A nanobody against the DjlA N-terminal domain-containing protein of Flavobacteriaceae

The starting design was a 123-residue nanobody, set across a patch of helices and loops on a co-chaperone DjlA N-terminal domain-containing protein from Flavobacteriaceae.

Target sequence: MSDFKTTWTQKELSAYLLLYCANVDYIESEEEVEMIRAKVDPAEYKSIHKEFEHDNDYQSIQKIQAAVERLGLSKTHIDIMIAEMKALFVADGEFDATEHALFNGIKKLLEEQ

Starting nanobody: QVQLQESGGGLVQAGGSLRLSCAASERLSSLRNVGWFRQAPGREREFLAQIKISSGRTYYAESVKDRTTISRDNAKNTVYLEMNNLNADDTGIYFCAAKELNPDRSFLLIEYWGQGTQVTVSS

The two are predicted to dock like this:
């Protein structure tokens, strides 16, 4: 990809973001997978998951930032996404210092748009 | 910049054990996690085990969890993979990988991969 444009809906952006959060480790829990599957329909999940699998970390962050800007999400929608992201980070039972740093970094990216 | 170097591969007997090392060029405490993967000829790369550096918590692929141990030695900046009861299906190239929080504002994680070490299990 030479740029980071997406055609994502708000639901697809949310699913992609949660996939990113779940995959900061090399293995994701069943709870995390179920939380992501609840955001979109099965066809949307398959499409977003396939796109995520092809993206590296830099591409993922750039796509998320571009989608937030393009969609012009309200503060209410941003707050909902942040709450879902936090719930996903705590789903495996630990919220350690590195998870806090990642959460705060992503939160800042979402709020600065 | 983190460099990862695997060692400890080679020819091992079926039923035996392997112990691989992944030496990091920087302190392990700068890394979020370290994982081990392998790739058999003609197959996709397979996750084996992960250790979170801050907590020491370990995670294993279901297929190998009963005979595999990931561990670390912070003083040597090294992460280890030990696997017992080897068979021919364990033959492949073994890679370590690590993720680090990026202090730069352009993206959040940096991922590093070692070059891999060949493990061949003889009957």
């Amino acid at each position: 990809m030479s740029d980071f444009k997406t055609t994502w809906t708000q639901k697809e952006l949310s699913a992609y973001l949660l996939l990113y959060c779940a995959n900061v480790d090399y293995i994701e829990s069943e709870e995390e997978v179920e939380m992501i599957r609840a955001k979109v329909d099965p066809a949307e999940y398959k499409s977003i998951h396939k796109e995520f699998e092809h993206d590296n970390d830099y591409q993922s962050i750039q796509k998320i930032q571009a989608a937030v800007e393009r969609l012009g999400l309200s503060k209410t929608h941003i707050d909902i996404m942040i709450a879902e992201m936090k719930a996903l980070f705590v789903a495996d039972g630990e919220f350690d210092a590195t998870e806090h740093a990642l959460f705060n970094g992503i939160k800042k990216l979402l709020e600065e748009q | 910049q983190v460099q990862l170097q695997e060692s400890g591969g080679g020819l091992v007997q079926a039923g035996g054990s392997l112990r691989l090392s992944c030496a990091a060029s920087e302190r392990l405490s700068s890394l979020r996690n370290v994982g081990w993967f392998r790739q058999a000829p003609g197959r996709e790369r397979e996750f084996l085990a992960q250790i979170k550096i801050s907590s020491g918590r370990t995670y294993y692929a279901e297929s190998v969890k009963d005979r595999t141990t990931i561990s670390r030695d912070n003083a040597k900046n090294t992460v280890y993979l030990e696997m017992n009861n080897l068979n021919a299906d364990d033959t492949g190239i073994y890679f370590c990988a690590a993720k680090e929080l990026n202090p730069d504002r352009s993206f959040l994680l940096i991922e590093y991969w070692g070059q891999g070490t060949q493990v061949t299990v003889s009957s």

Numbering runs sequentially along each chain and follows no antibody scheme. Target Tyr26 lay among the binder's Asn33, Phe37, Phe47, Gln50 and Lys99. The binder's Arg32 in CDR1, with Lys52 and Arg57 in CDR2, faced an acidic patch formed by target Asp25, Asp92, Glu94, Asp96 and Glu99. Hydrophobic side chains from CDR3 rested on target Val24, Ile61 and Leu102.

All structures were models, and the effects on binding were predicted from them, not measured. Each variant was made by mutating the template, the best nanobody up to that point.

1. Lys52→Tyr + Tyr59→Lys + Leu101→Tyr changed CDR2 and CDR3 together. Lys52 had formed salt bridges with target Asp25, Asp92 and Glu99, while Tyr59 lay against target Ile27 and Leu101 against target Leu102. Predicted binding was weaker, and the variant could not be placed reliably. Taking a positive charge out of the acidic patch was a plausible cause, though the other mutations may have contributed.

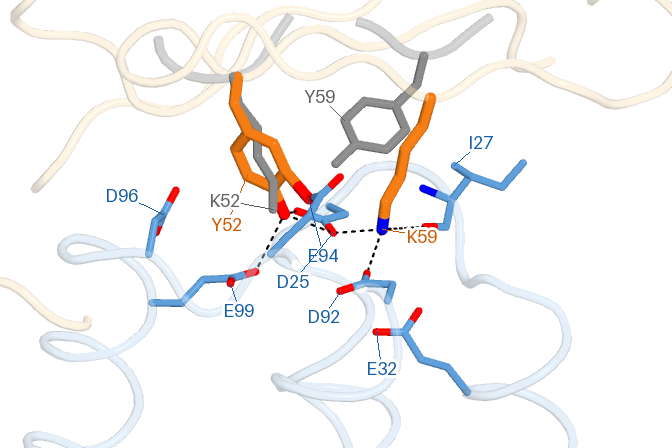
Lys52→Tyr and Tyr59→Lys near target Asp25, Ile27, Asp92 and Glu99, with old side chains gray, new ones orange and target residues blue. Only one of the repeated predictions is pictured each time, with dashes for its possible hydrogen bonds; a bond that most other predictions lack is treated as absent in the text.

2. Ala97→Tyr enlarged a residue at the base of CDR3 that had only grazed target Tyr26. Computed binding went down. No dependable pose emerged, perhaps because the space around that target tyrosine could not hold another ring.

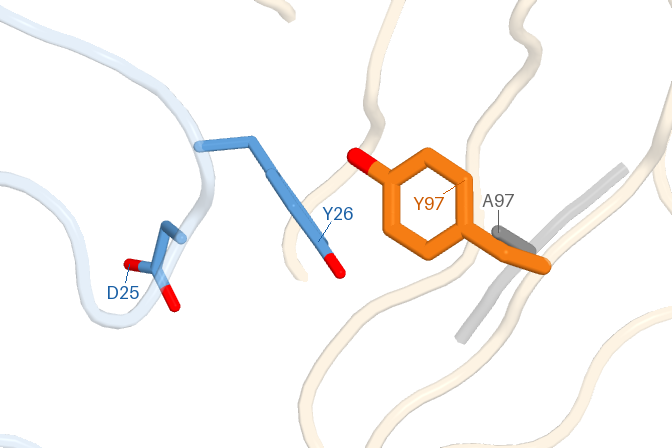
Ala97→Tyr beside target Asp25 and Tyr26.

3. Gln50→Ser shortened a CDR2 side chain that lay against target Asp25 and Tyr26 and hydrogen-bonded to the latter's backbone. Predicted affinity decreased, and the docking became uncertain. Serine is also polar, but it was probably too short to reach that backbone or fill the same space.

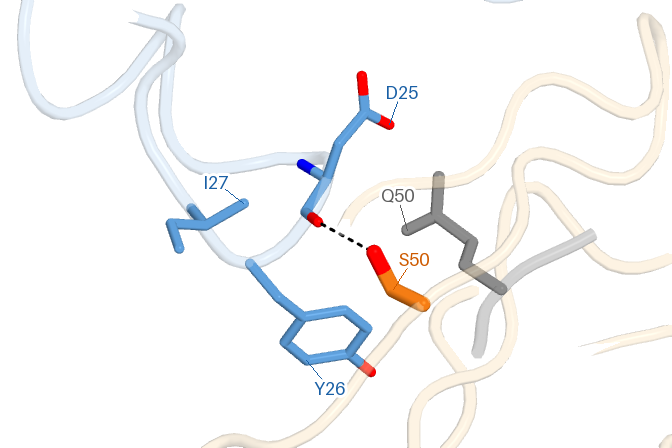
Gln50→Ser with target Asp25, Tyr26 and Ile27.

4. Lys52→Arg + Ser106→Ile altered the lysine paired with target Asp25, Asp92 and Glu99, along with a CDR3 serine that had no lasting contact. Predicted binding was stronger, and this variant became the template. Arg52 kept those salt bridges and added target Glu94 and Asp96, whereas Ile106 only brushed target Ala101, Leu102 and Gly105. The broad guanidinium group seemed well suited to clustered carboxylates, although neither mutation was tested alone.

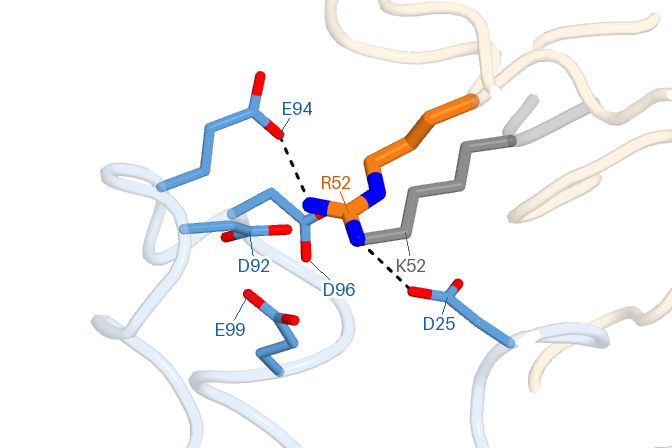
Lys52→Arg among target Asp25, Asp92, Glu94, Asp96 and Glu99.

5. Arg32→Lys + Leu109→Pro replaced residues that both touched target Val24. Arg32 also hydrogen-bonded to that valine's backbone, leaned on target Thr98 and formed salt bridges with target Asp25, Asp96 and Glu99. Computed binding went down sharply, leaving no credible pose. Lysine preserved the charge, so suspicion fell on proline, which restricts the backbone and lacks an amide hydrogen, but the effects could not be separated.

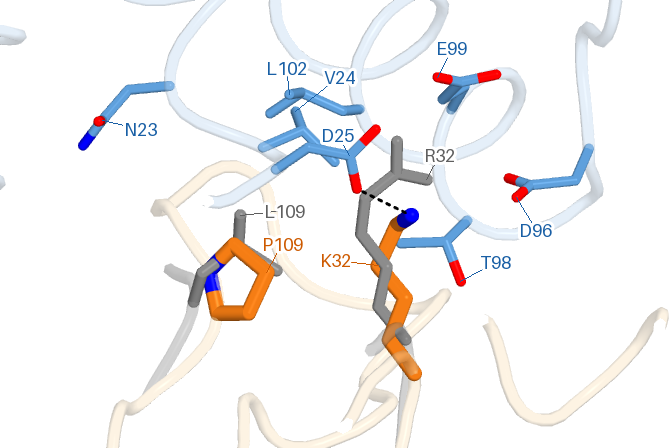
Arg32→Lys and Leu109→Pro near target Val24, Asp25, Asp96, Thr98 and Glu99.

6. Arg32→His changed the same arginine alone, exchanging its long reach to target Asp25, Asp96 and Glu99 for a compact, mostly neutral ring. Predicted affinity increased, and the mutation was carried forward. His32 sat against target Val24 and Thr98 and hydrogen-bonded to target Asp25. Elsewhere, binder Gln50 gained a hydrogen bond to target Asp25, and binder Arg57 gained salt bridges to target Asp92 and Glu94. With Arg52 already serving the acidic patch, the binder may have had little use for a charge at position 32.

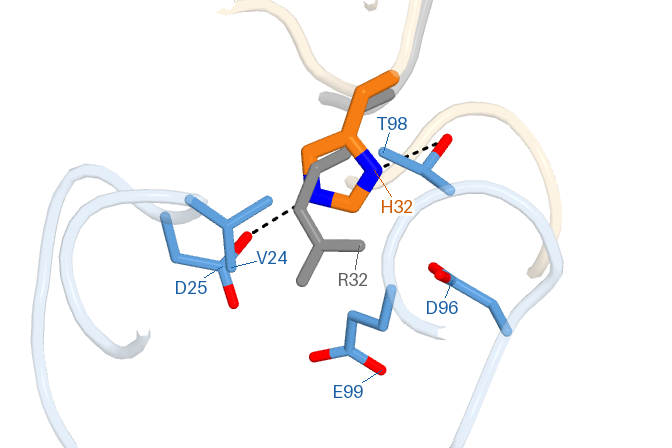
Arg32→His with target Val24, Asp25, Asp96, Thr98 and Glu99.

7. Asn33→Ala + Lys99→Leu made two neighbors of target Tyr26 nonpolar. Asn33 had hydrogen-bonded to target Asp25 and the backbone of target Val24, and Lys99 to the backbone of target Asn23. Predicted binding was far weaker, with no trustworthy placement. Neither new side chain could make those bonds, which probably loosened the hold on this stretch of the target.

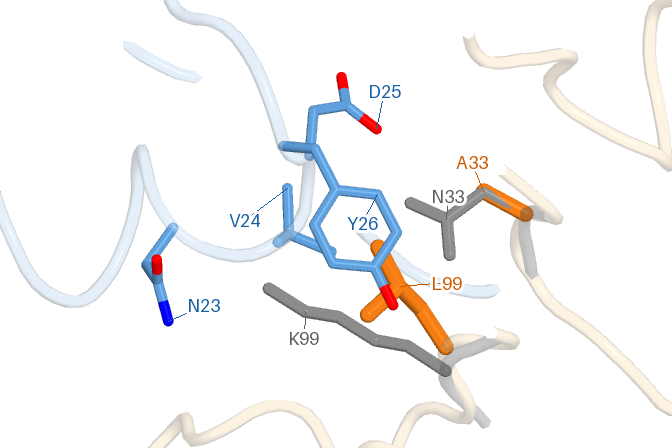
Asn33→Ala and Lys99→Leu, laid onto the template's pose, beside target Asn23, Val24, Asp25 and Tyr26.

8. Gly35→Ser + Arg52→Lys added a side chain where glycine had skimmed target Tyr26, and restored lysine where arginine spanned the acidic patch. A large decrease in predicted affinity followed, and the pose was unresolved. Lysine probably reached less of the patch, but the starting design had docked with it, so crowding by Ser35 may also have mattered.

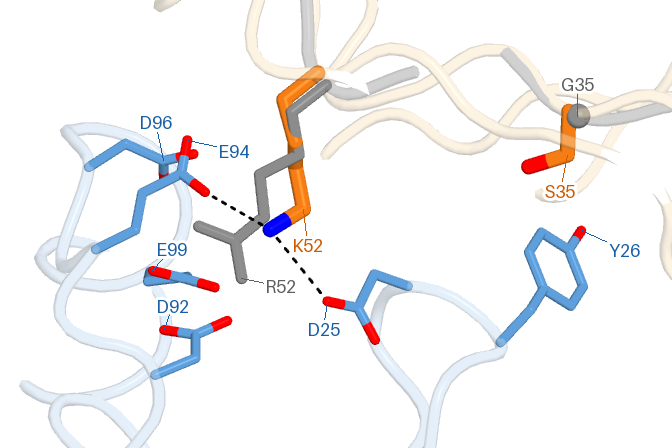
Gly35→Ser and Arg52→Lys with target Asp25, Tyr26, Asp92, Glu94, Asp96 and Glu99.

9. Leu108→Ile moved the branch point of a CDR3 side chain resting on target Asp57 and Ile61. Computed binding was essentially unchanged, and the template kept leucine. Ile108 retained the contact with target Asp57 but not Ile61, and binder Arg57 lost its salt bridge to target Asp92. Those losses apparently cost little.

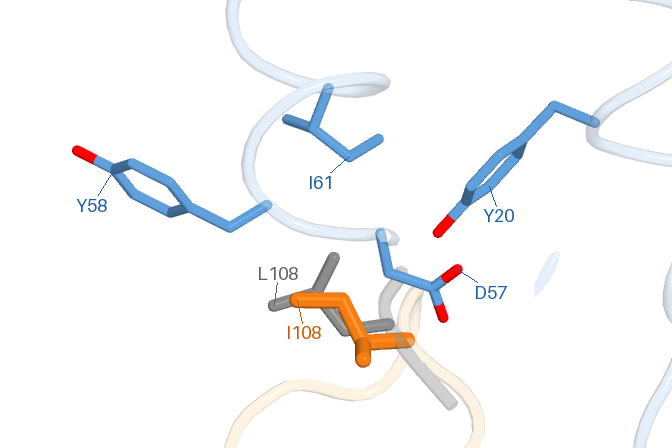
Leu108→Ile near target Tyr20, Asp57, Tyr58 and Ile61.

10. Ser54→Arg + Arg57→Tyr relocated a positive charge within CDR2. Ser54 had lightly touched target Asp96, while Arg57 formed salt bridges with target Asp92 and Glu94 and bonded to the former's backbone. The variant's predicted binding was weaker. Arg54 made only glancing contact with target Ala97, as did Tyr57 with target Asp92, suggesting that the charge helped only where it could reach a carboxylate.

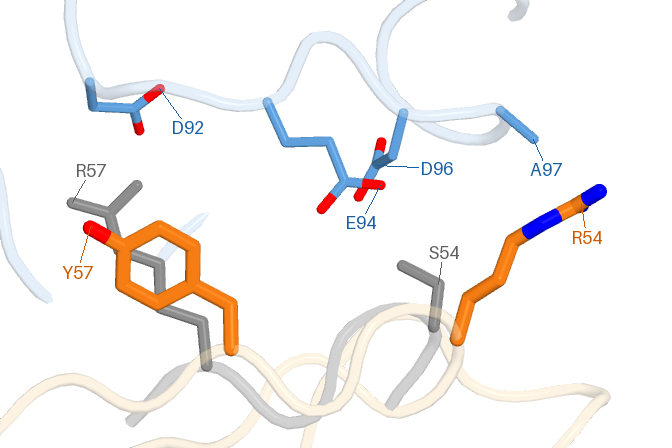
Ser54→Arg and Arg57→Tyr beside target Asp92, Glu94, Asp96 and Ala97.

11. Ile106→Ser + Phe107→Tyr changed adjacent CDR3 residues. Binder Ile106 had rested on target Gly105. Phe107 lay against target Ile61, Gly105, Ile106 and Leu109, its backbone hydrogen-bonded to target Tyr20. Computed binding went up, making this the new template. Tyr107 kept the same partners, and Ser106 merely grazed target Ala101, Leu102 and Gly105, so the contacts did not explain the gain.

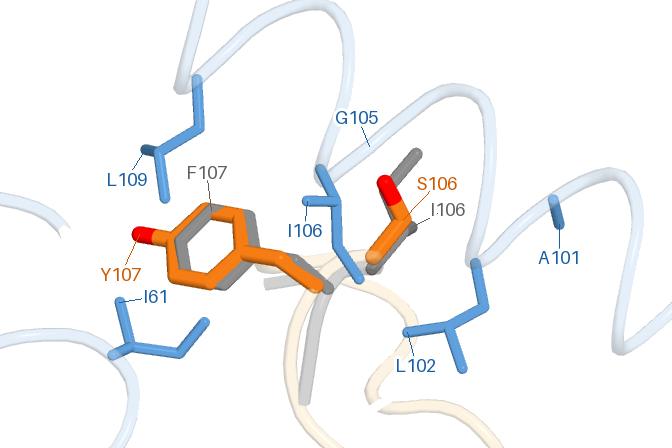
Ile106→Ser and Phe107→Tyr against target Ile61, Ala101, Leu102, Gly105, Ile106 and Leu109.

12. Gly35→Ser + Ser54→Leu + Lys99→Met began from marginal contacts at the first two positions, with target Tyr26 and Asp96 respectively. Lys99 flanked target Tyr26 and bonded to the backbone of target Asn23. Predicted affinity decreased greatly. The nanobody docked differently, with Met99 on target Asp57 and Tyr58, Ser35 just reaching target Tyr58, and Leu54 lacking a steady partner. Losing the lysine's hydrogen bond while crowding target Tyr26 may have undone the original fit.

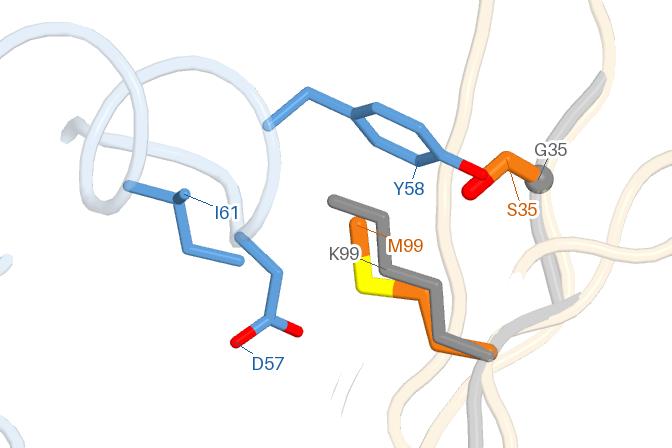
Lys99→Met and Gly35→Ser near target Asp57, Tyr58 and Ile61, with the template laid onto the variant's pose.

13. Arg52→Tyr + Leu101→Tyr + Leu109→His put a ring at each position. In this template Arg52 paired with target Asp25, Asp96 and Glu99, and Leu101 touched target Ala101 and Leu102. Binder Leu109 lay on target Val24, its backbone bonded to target Asp57. Predicted binding was much weaker, and no reliable complex formed in the model. As in variant 1, which shared both tyrosines, lost charge at 52 and added bulk at 101 were reasonable suspects.

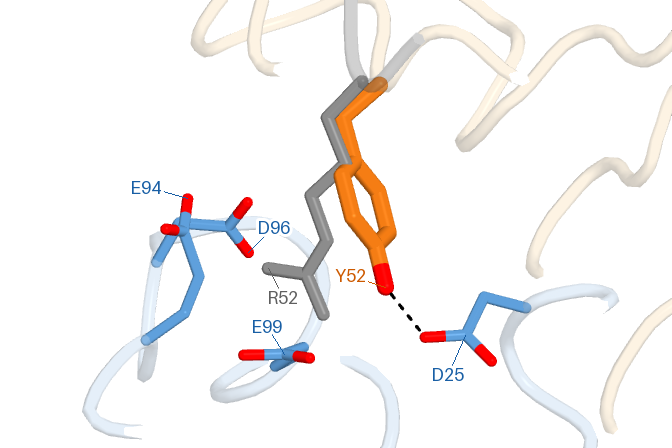
Arg52→Tyr among target Asp25, Glu94, Asp96 and Glu99.

14. Asn33→Asp + Lys99→Arg + Tyr107→Met altered the side chains hydrogen-bonded to target Asn23, Val24 and Asp25, plus the ring covering target Ile61, Gly105, Ile106 and Leu109. Computed binding went down steeply, and the nanobody's position was uncertain. Asp33 would have brought a negative charge beside target Asp25 and removed a hydrogen-bond donor. The bulkier Arg99 or the missing ring could also have been responsible.

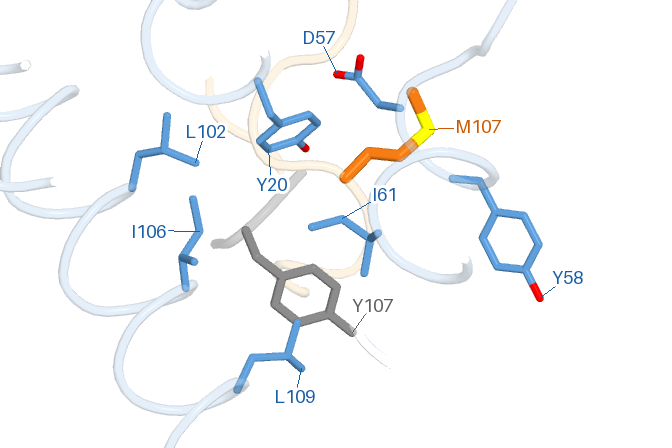
Tyr107→Met, laid onto the template's pose, near target Tyr20, Ile61, Ile106 and Leu109.

15. Glu100→Arg + Ile110→Thr + Glu111→Leu changed both flanks of CDR3. Only Glu111 had a steady contact, a hydrogen bond to target Tyr26. Predicted affinity increased, and all three mutations entered the template. Thr110 hydrogen-bonded to target Asp57, Leu111 lay against target Tyr26, and Arg100 found no regular partner. Binder Asn33 and the backbone of binder Ala97 gained hydrogen bonds to target Tyr26, while binder His32 and Asn33 lost theirs to target Asp25. The gain could have come from better enclosure of the tyrosine, the threonine's bond, or less negative charge facing an acidic target.

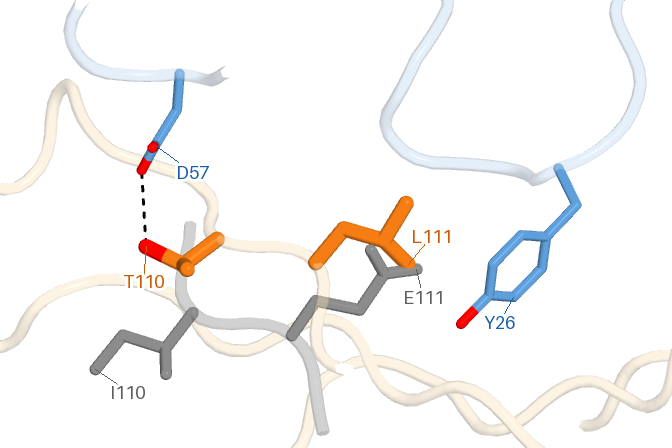
Ile110→Thr and Glu111→Leu with target Tyr26 and Asp57.

16. Arg52→Asp + Arg105→Phe + Ser106→Ala reversed the charge of the residue spanning the acidic patch and changed two CDR3 positions. Arg105 had no persistent contact, and Ser106 now bonded to the backbone of target Ala101. The result was far weaker predicted binding. Asp52 sat close to target Asp25, Phe105 had no steady partner, and Ala106 only skimmed the target helix. Repulsion in place of salt bridges was the likeliest explanation, though it was not isolated.

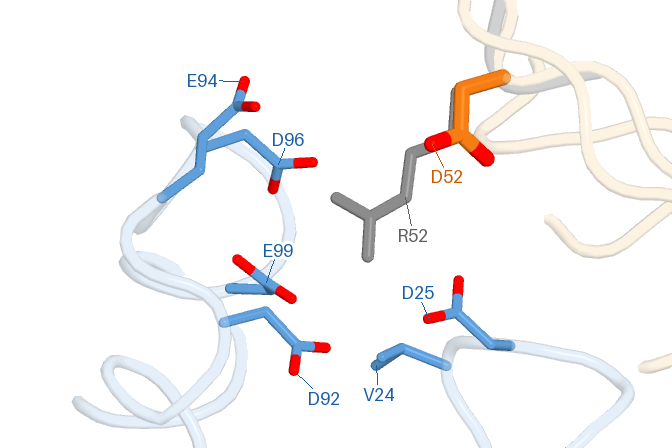
Arg52→Asp among target Asp25, Asp92, Glu94, Asp96 and Glu99.

17. Leu101→Ile reshaped a CDR3 side chain nestled against target Thr98, Ala101 and Leu102. Computed binding went down by a wide margin. Ile101 no longer reached target Ala101. The binder also lost hydrogen bonds from Lys99, Ser106 and Tyr107 to target Asp25, Ala101 and Tyr20 respectively, although others formed to target Asp25 and Asp96. Branching nearer the backbone may have shifted the whole CDR3 loop.

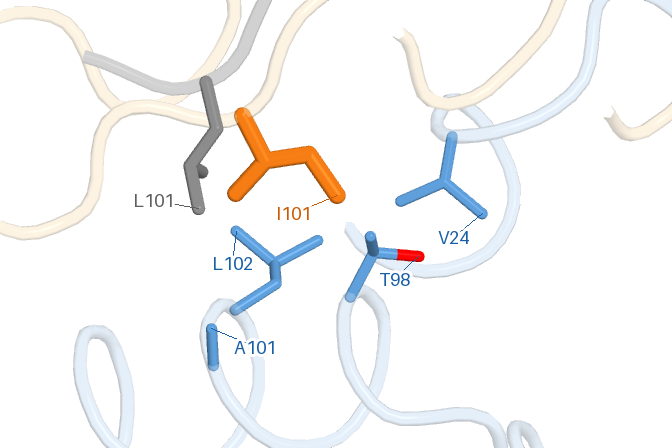
Leu101→Ile beside target Val24, Thr98, Ala101 and Leu102.

18. Ser54→Tyr + Leu109→Ile + Leu111→Gly replaced a serine that brushed target Asp96 and leucines resting on target Val24 and Tyr26 respectively. Predicted affinity decreased. Tyr54 met target Ala97, and Ile109 touched target Tyr20, Val24 and Leu102, but Gly111 had no lasting contact. The hydrogen bonds from binder Asn33 and Ala97 to target Tyr26 also disappeared, so uncovering that tyrosine probably outweighed the added packing.

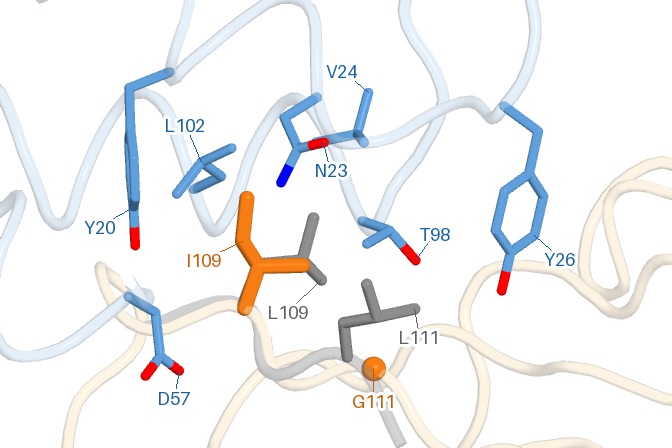
Leu109→Ile and Leu111→Gly near target Tyr20, Val24, Tyr26, Asp57 and Leu102.

The best design was variant 15, whose predicted binding was far stronger than the starting design's and whose interface was modelled with confidence. It carried Arg32→His + Lys52→Arg + Glu100→Arg + Phe107→Tyr + Ile110→Thr + Glu111→Leu, position 106 having returned to serine.

Final nanobody: QVQLQESGGGLVQAGGSLRLSCAASERLSSLHNVGWFRQAPGREREFLAQIRISSGRTYYAESVKDRTTISRDNAKNTVYLEMNNLNADDTGIYFCAAKRLNPDRSYLLTLYWGQGTQVTVSS

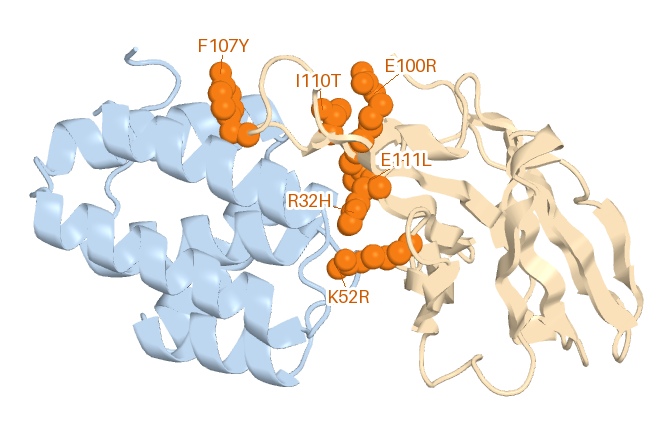
The whole final complex, with the target pale blue, the binder pale orange and the side chains that differ from the start as orange spheres.

The predictions favored a binder that enclosed target Tyr26. In the final design, Phe37, Phe47 and Leu111 supplied nonpolar walls, while Asn33, Gln50 and Lys99 flanked the ring and hydrogen-bonded to the nearby target backbone. Shortening Gln50 or enlarging Ala97 was enough to weaken predicted binding, and every combination that altered Asn33, Gly35 or Lys99 was strongly disfavored.

At the target's acidic patch, the predictions favored positive charge in particular places, with arginine at binder positions 52 and 57. Variants with tyrosine at either position, or aspartate at 52, fared poorly, although each carried other mutations. Once Arg52 was present, a compact histidine was preferred to arginine at 32.

Along the target helices, the favored CDR3 had leucine at 101, an aromatic ring at 107, leucine at 109 and a threonine at 110 that could bond to target Asp57. Shape appeared to matter as much as hydrophobicity, since isoleucine was tolerated at 108 but very costly at 101. By these predictions, a binder should avoid crowding or uncovering target Tyr26, pointing acidic side chains at target Asp25, and disturbing the way CDR3 lies on the helices.